# Fitting a helical minibinder to a LysR family regulator

How do you cover a protein surface where oily side chains lie right beside charged ones? Nonpolar groups gain from being buried, while charges pay for leaving water unless they find a partner. This site on a LysR family transcriptional regulator from Pseudomonadota posed both problems, with leucines and isoleucines sharing a helix with glutamates and an aspartate.

Target sequence: MNMNSEQLELILEVIDRGNFSAAARALNRVPSAVSMAIANLEAELNLKLFKRSKNDLEPTEIALSIEPHAR

The starting minibinder had 74 residues and met the target with two helices.

Starting sequence: MSESESAGGYTLEEVVRRAEENARLFARARRRILERARNGSEEERRRAREKLEMIAALAVLAYEYLIRKLREGQ

In silico complex, binder last:
Amino acid sequence: MNMNSEQLELILEVIDRGNFSAAARALNRVPSAVSMAIANLEAELNLKLFKRSKNDLEPTEIALSIEPHAR
Amino acid sequence: MSESESAGGYTLEEVVRRAEENARLFARARRRILERARNGSEEERRRAREKLEMIAALAVLAYEYLIRKLREGQ
Repeated sequence: MNMNSEQLELILEVIDRGNFSAAARALNRVPSAVSMAIANLEAELNLKLFKRSKNDLEPTEIALSIEPHAR
Repeated sequence: MSESESAGGYTLEEVVRRAEENARLFARARRRILERARNGSEEERRRAREKLEMIAALAVLAYEYLIRKLREGQ
């Protein structure tokens, strides 16, 4: 997976807008496609950038196995 | 297959170039957030702080990615 400028712009738009639907409208994409692209990127990085209802930046606090291969 | 769909890291020069591109994207995004917050309510300023924290986290992730690609190219 490549973290190129298009991927970063997509993520930055979601951050700026505060939700996937608004970012999708700004990018002329469907919300599920935006959400999926972000989830795929986070999985490749083994980190959560967007967390539901919390702004936790601690990778170990994530319920999903973001680092299953690390243990 | 030839075991190389995305095999290959980056040279130091490539990492520096990509880091500079990333820095420009981050700076633009931070600037937009701060400008909106300048005329904002207390709630809007709190949201701006959260967004800036998320951008900082993204910058760390982008840097870690580039370091991994640099290691793969050594």

A script chose replacements, and each design was compared with the baseline, the best design up to that point. Only improvements were carried forward. All structures and outcomes here were predicted by computer, with binding judged from a model's score for the interface and never measured.

## The helical face and its acidic edge

The first design changed leucine 25 to arginine in the binder's first helix, where the leucine lay against the target's Ser5, Leu8 and Glu9. Predicted affinity decreased, and the model could not place the binder with confidence. Although arginine could in principle pair with Glu9, its charge probably made a poor cover for Leu8.

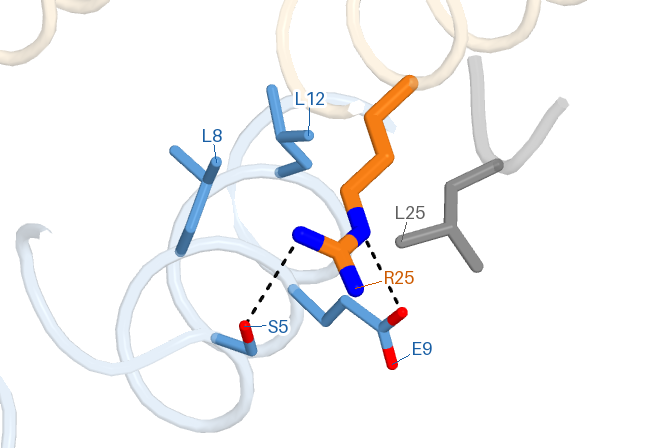
Leucine 25 to arginine, with the old side chain in gray, the new one in orange, and the target's Ser5, Leu8, Glu9 and Leu12 in blue. Each close-up shows one of several predicted models, with close polar atoms joined by dashes; some don't hold up in repeat predictions, and the text doesn't count them.

On the binder's second helix, glutamate 53 to aspartate shortened a residue with no steady target contact. The score was essentially unchanged. Asp53 stayed out of the interface too, which likely explained the tie, although the binder's Glu21 and Ala62 picked up contacts with the target's Ser5 and Leu8, respectively.

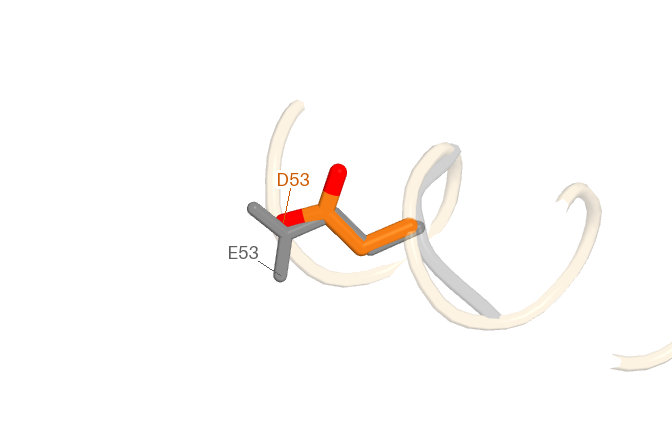
Glutamate 53 to aspartate, with the old binder laid onto the new pose and no target residue near enough to draw.

Arginine 36 to glycine altered a first-helix residue that formed a salt bridge with the target's Asp16 and sat near its positive Arg17. This design was expected to be a weaker binder. No reliable pose emerged, perhaps because glycine both removed the bridge and loosened the helix.

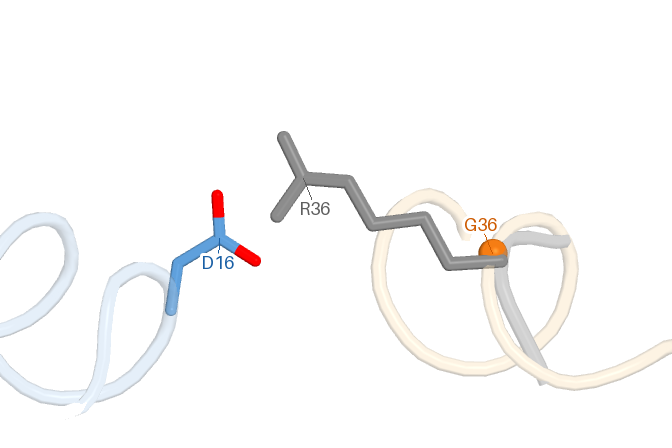
Arginine 36 to glycine, laid onto the earlier design's pose beside the target's Asp16.

The next design combined alanine 29 to leucine, on the first helix, with methionine 54 to leucine, on the second. Ala29 had touched the target's Leu12, and Met54 its Ile15. The pair was inferior by the score and left the binding geometry uncertain. Crowding at position 29 or the loss of methionine's flexibility could have been responsible, but the effects could not be separated.

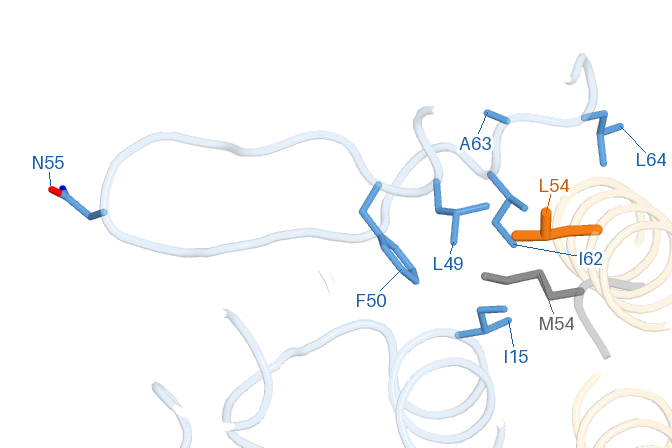
Methionine 54 to leucine among the target's Ile15, Leu49, Phe50, Asn55, Ile62, Ala63 and Leu64.

Arginine 36 to tyrosine returned to the binder residue paired with the target's Asp16. Predicted affinity fell, again without a trustworthy pose. Since neither a tiny nor a large neutral residue stood in for arginine, its positive charge seemed to be what mattered.

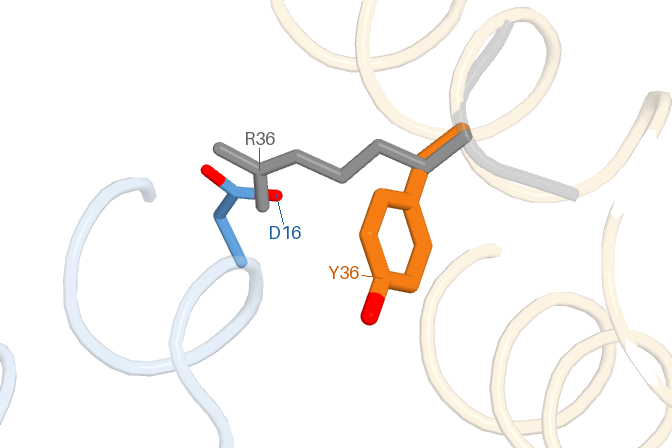
Arginine 36 to tyrosine, superimposed on the earlier design's pose with the target's Asp16.

## The nonpolar patch and its polar rim

Alanine 62 to isoleucine enlarged a second-helix residue that only grazed the target's Met3. Predicted affinity increased, and this design became the baseline. Ile62 rested on the target's Met3 and Leu8, plausibly filling nonpolar space that alanine left open. The binder also gained hydrogen bonds from Glu21 to the target's Ser5 and from Tyr65 to the target's Glu44, while giving up some packing at Leu58 and Tyr65.

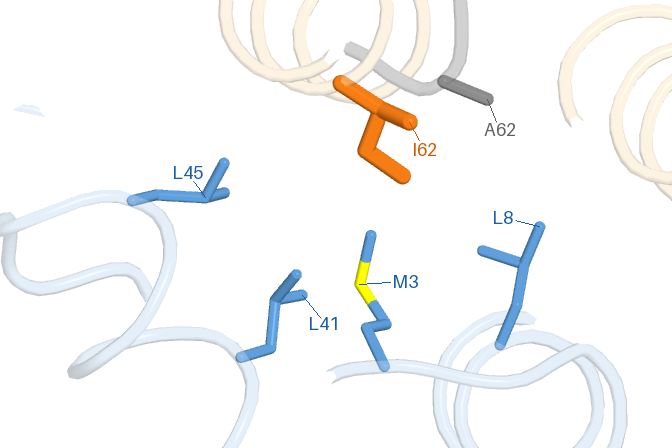
Alanine 62 to isoleucine near the target's Met3, Leu8, Leu41 and Leu45.

In the first helix, arginine 32 to tryptophan replaced a side chain that formed salt bridges with the target's Glu13 and Asp16. The result was expected to be a far weaker binder, and the model found no convincing placement. A bulky, neutral ring presumably could not satisfy either carboxylate as arginine had.

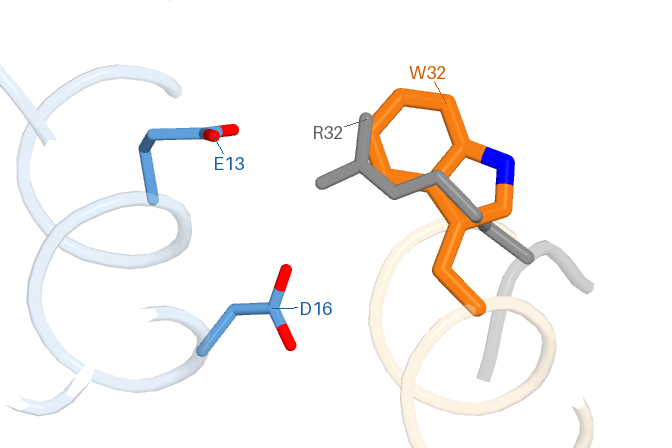
Arginine 32 to tryptophan beside the target's Glu13 and Asp16.

Arginine 18 to lysine and lysine 51 to arginine came together, one on each helix. Arg18 had hydrogen bonded to the target's backbone at Met3, while Lys51 lay against the target's Asp16 and bonded to its backbone. By the score, the design was inferior. Lys18 made no lasting contact, and the binder's Ile62 lost the target's Leu8, although Arg51 reached the target's backbone at both Ile15 and Asp16. Keeping the charges evidently did not keep the geometry, but neither replacement could be blamed alone.

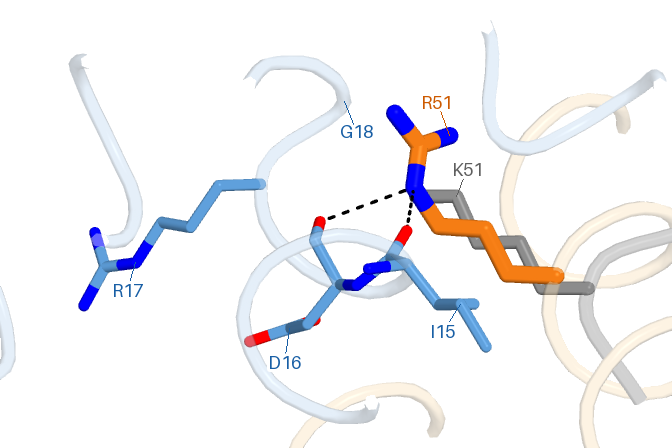
Lysine 51 to arginine with the target's Ile15, Asp16, Arg17 and Gly18.

Asparagine 22 to threonine changed a first-helix neighbor of the target's Leu8. Predicted affinity went down. Thr22 still touched Leu8, while the binder's Glu21 stopped packing against the target's Ser5. These small differences did not clearly explain the result.

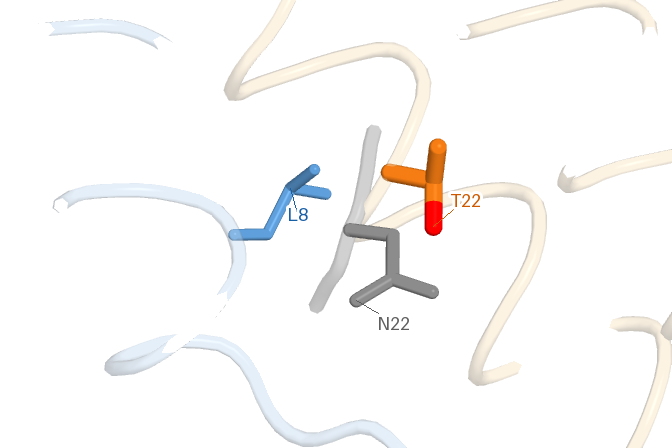
Asparagine 22 to threonine next to the target's Leu8.

Near the end of the second helix, arginine 68 to lysine exchanged a residue that just brushed the target's Glu44 and Leu45. The design scored about level with the baseline. Lys68 had no steady partner, and there had probably been little interaction to lose.

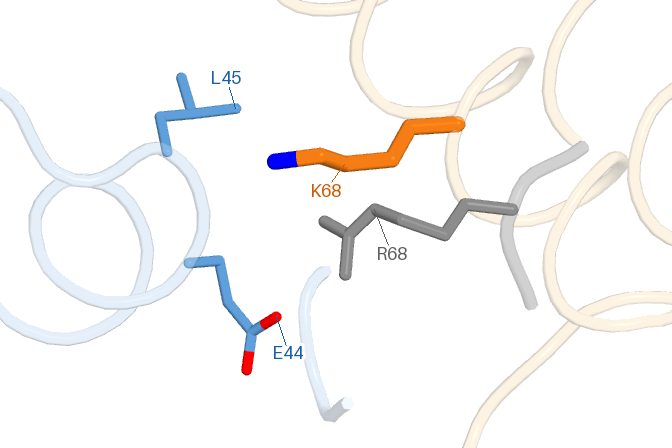
Arginine 68 to lysine near the target's Glu44 and Leu45.

Another design joined lysine 51 to glutamate with tyrosine 65 to phenylalanine, both on the second helix. Lys51 had bonded to the target's Asp16 backbone, and Tyr65 had covered the target's Met3, Glu44 and Leu45, hydrogen bonding to Glu44. Predicted affinity dropped sharply, and no dependable pose remained. Each replacement removed a hydrogen bond donor, and glutamate added negative charge where Asp16 had been close, so either or both may have contributed.

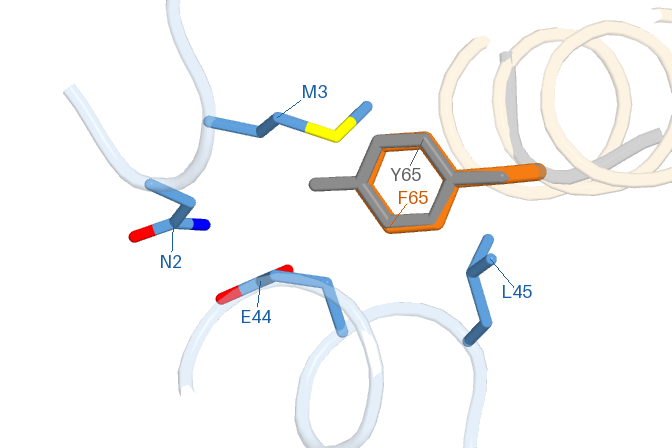
Tyrosine 65 to phenylalanine, laid onto the earlier design's pose with the target's Asn2, Met3, Glu44 and Leu45.

## Along the binder's first helix

Arginine 18 to leucine revisited the residue that bonded to the target's Met3 backbone. Predicted affinity held about steady. Leu18 made no consistent contact, while the binder's Leu25 gained one with the target's Glu9. The arginine's hydrogen bond therefore looked dispensable, and its loss alone was unlikely to explain the earlier double swap of lysine and arginine.

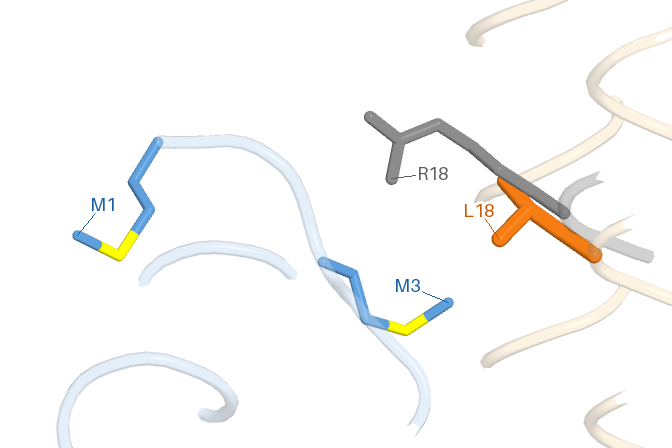
Arginine 18 to leucine beside the target's Met1 and Met3.

Arginine 32 to glutamine put a neutral, polar group where the binder had bridged the target's Glu13 and Asp16. A weaker binder was predicted. Gln32 scarcely reached either acid. Together with the tryptophan design, this suggested a need for a long, positive side chain, with the ring's bulk possibly adding to its larger penalty.

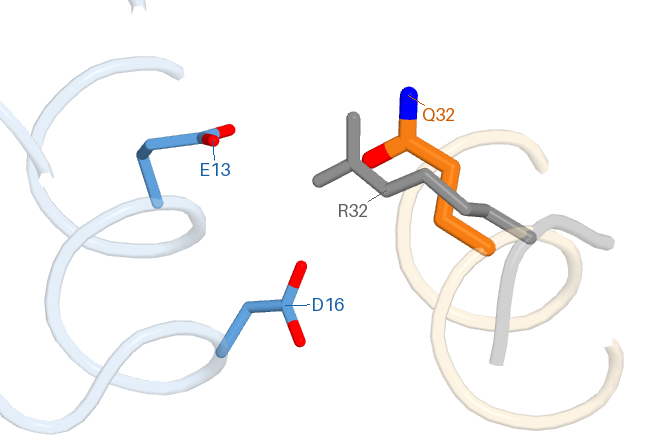
Arginine 32 to glutamine with the target's Glu13 and Asp16.

Leucine 25 to asparagine altered a side chain that, in this baseline, lay on the target's Ser5 and Leu8. It proved inferior by the score. Asn25 kept the Leu8 contact and hydrogen bonded to both the side chain and backbone of Ser5. However, the binder's Glu21 lost its hold on that serine, and its Ile62 lost the target's Leu8. The new bonds apparently did not repay these losses, and, as with arginine, a polar group seemed less suitable than leucine.

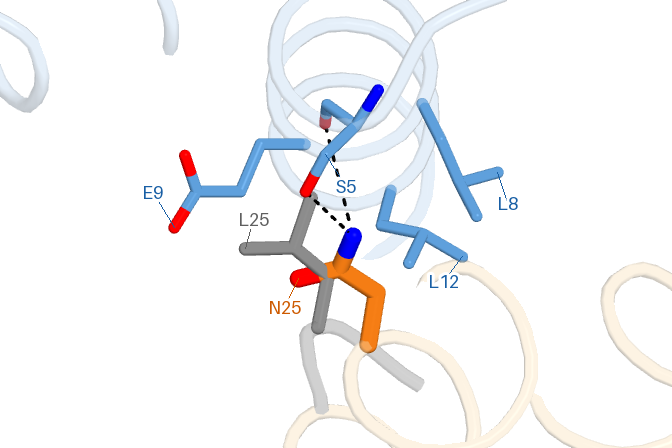
Leucine 25 to asparagine among the target's Ser5, Leu8, Glu9 and Leu12.

## Where the helices meet the target's loops

Leucine 61 to alanine trimmed a second-helix residue that touched the target's Leu47 and Ile66. The design was expected to be a stronger binder and became the baseline, retaining Ile62. Ala61 now met the target's Leu45, as did the binder's Ile62, and the binder's Met54 gained contact with the target's Leu49. Removing bulk may have let the neighboring side chains settle more closely.

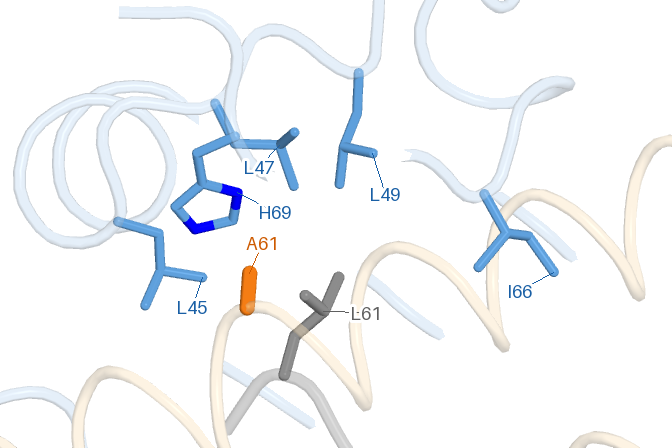
Leucine 61 to alanine with the target's Leu45, Leu47, Leu49, Ile66 and His69.

On the same helix, alanine 56 to arginine lengthened a residue with no regular target partner. There was no appreciable change in predicted affinity. Arg56 found no steady partner either, so its charge probably stayed in water.

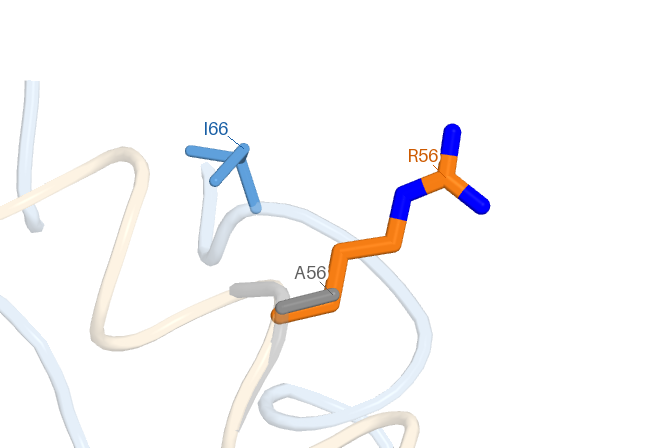
Alanine 56 to arginine, shown with the target's Ile66.

Methionine 54 to valine was then paired with isoleucine 62 to glutamine. In the baseline, Met54 touched the target's Ile15, Leu49, Phe50 and Pro59, while the binder's Ile62 touched the target's Met3, Leu8 and Leu45. This design was far inferior by the score. The pose shifted, leaving Val54 on the target's Ile15 and Leu64 and Gln62 on its Met3 alone, and the binder's Ala61 lost the target's Leu45. Shorter reach at one position and polarity at the other could both have disrupted the nonpolar packing.

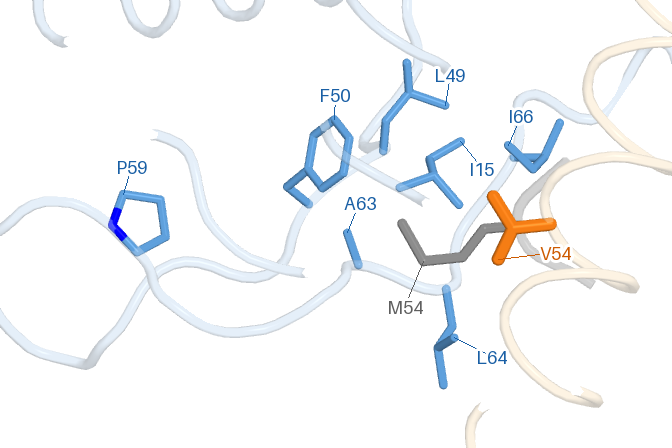
Methionine 54 to valine among the target's Ile15, Leu49, Phe50, Pro59, Ala63, Leu64 and Ile66.

Asparagine 22 to tyrosine and phenylalanine 26 to leucine changed adjacent turns of the first helix. Asn22 had touched the target's Leu8, and Phe26 its Leu8 and Leu12. Predicted affinity increased greatly, and both replacements were kept. Tyr22 spread over the target's Met3, Ser5 and Leu8 and hydrogen bonded to the Met3 backbone, while Leu26 retained the Leu12 contact. The binder's Leu58 and Ala61 gained the target's Leu12 and Leu47, respectively. At the target's Glu44, the binder's Tyr65 lost its hydrogen bond, and its Arg68 formed one to the backbone. The smaller leucine may have made room for the tyrosine, although neither replacement was tested alone.

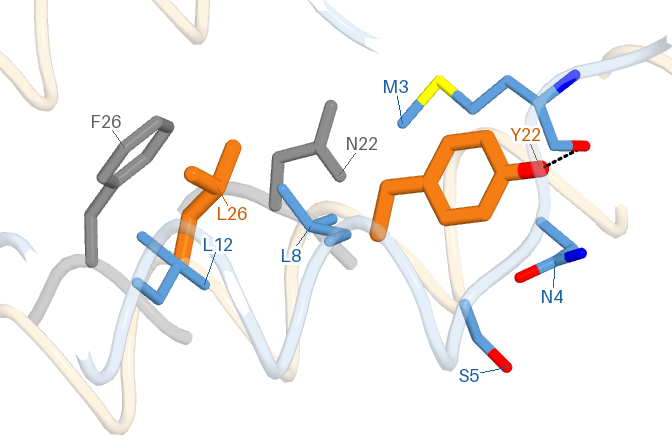
Asparagine 22 to tyrosine and phenylalanine 26 to leucine with the target's Met3, Asn4, Ser5, Leu8 and Leu12.

## The whole interface

That design was the best overall, carrying Tyr22, Leu26, Ala61 and Ile62. Its interface was modelled with confidence, and it was expected to be a far stronger binder than the start.

Final sequence: MSESESAGGYTLEEVVRRAEEYARLLARARRRILERARNGSEEERRRAREKLEMIAALAVAIYEYLIRKLREGQ

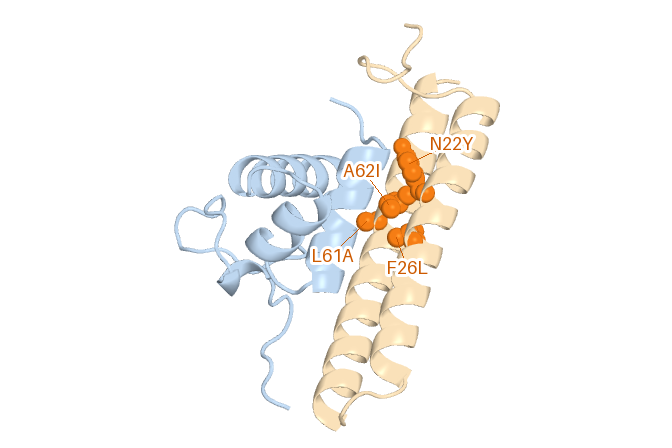
The final complex, with the target in pale blue, the binder in pale orange, and side chains that differ from the start as orange spheres.

The predictions favored a closely fitted nonpolar center over the target's Met3, Leu8, Leu12, Ile15, Leu45, Leu47 and Leu49. On the binder, that meant leucine at 25, isoleucine at 62, a small alanine at 61, and Tyr22 together with Leu26. Ala29, Met54, Ile55, Leu58 and Tyr65 completed the binder's packing, although none was varied alone.

At the rim, the predictions favored arginines at binder positions 32 and 36, facing the acidic patch of the target's Glu13 and Asp16. They also supported keeping the binder's Lys51, on evidence from paired replacements only. Binder positions 18, 53, 56 and 68 tolerated the single replacements tried. The changes to avoid, by these predictions, were removing the charge at 32 or 36, putting threonine at 22, and bringing polar side chains into position 25 or, less certainly, 62.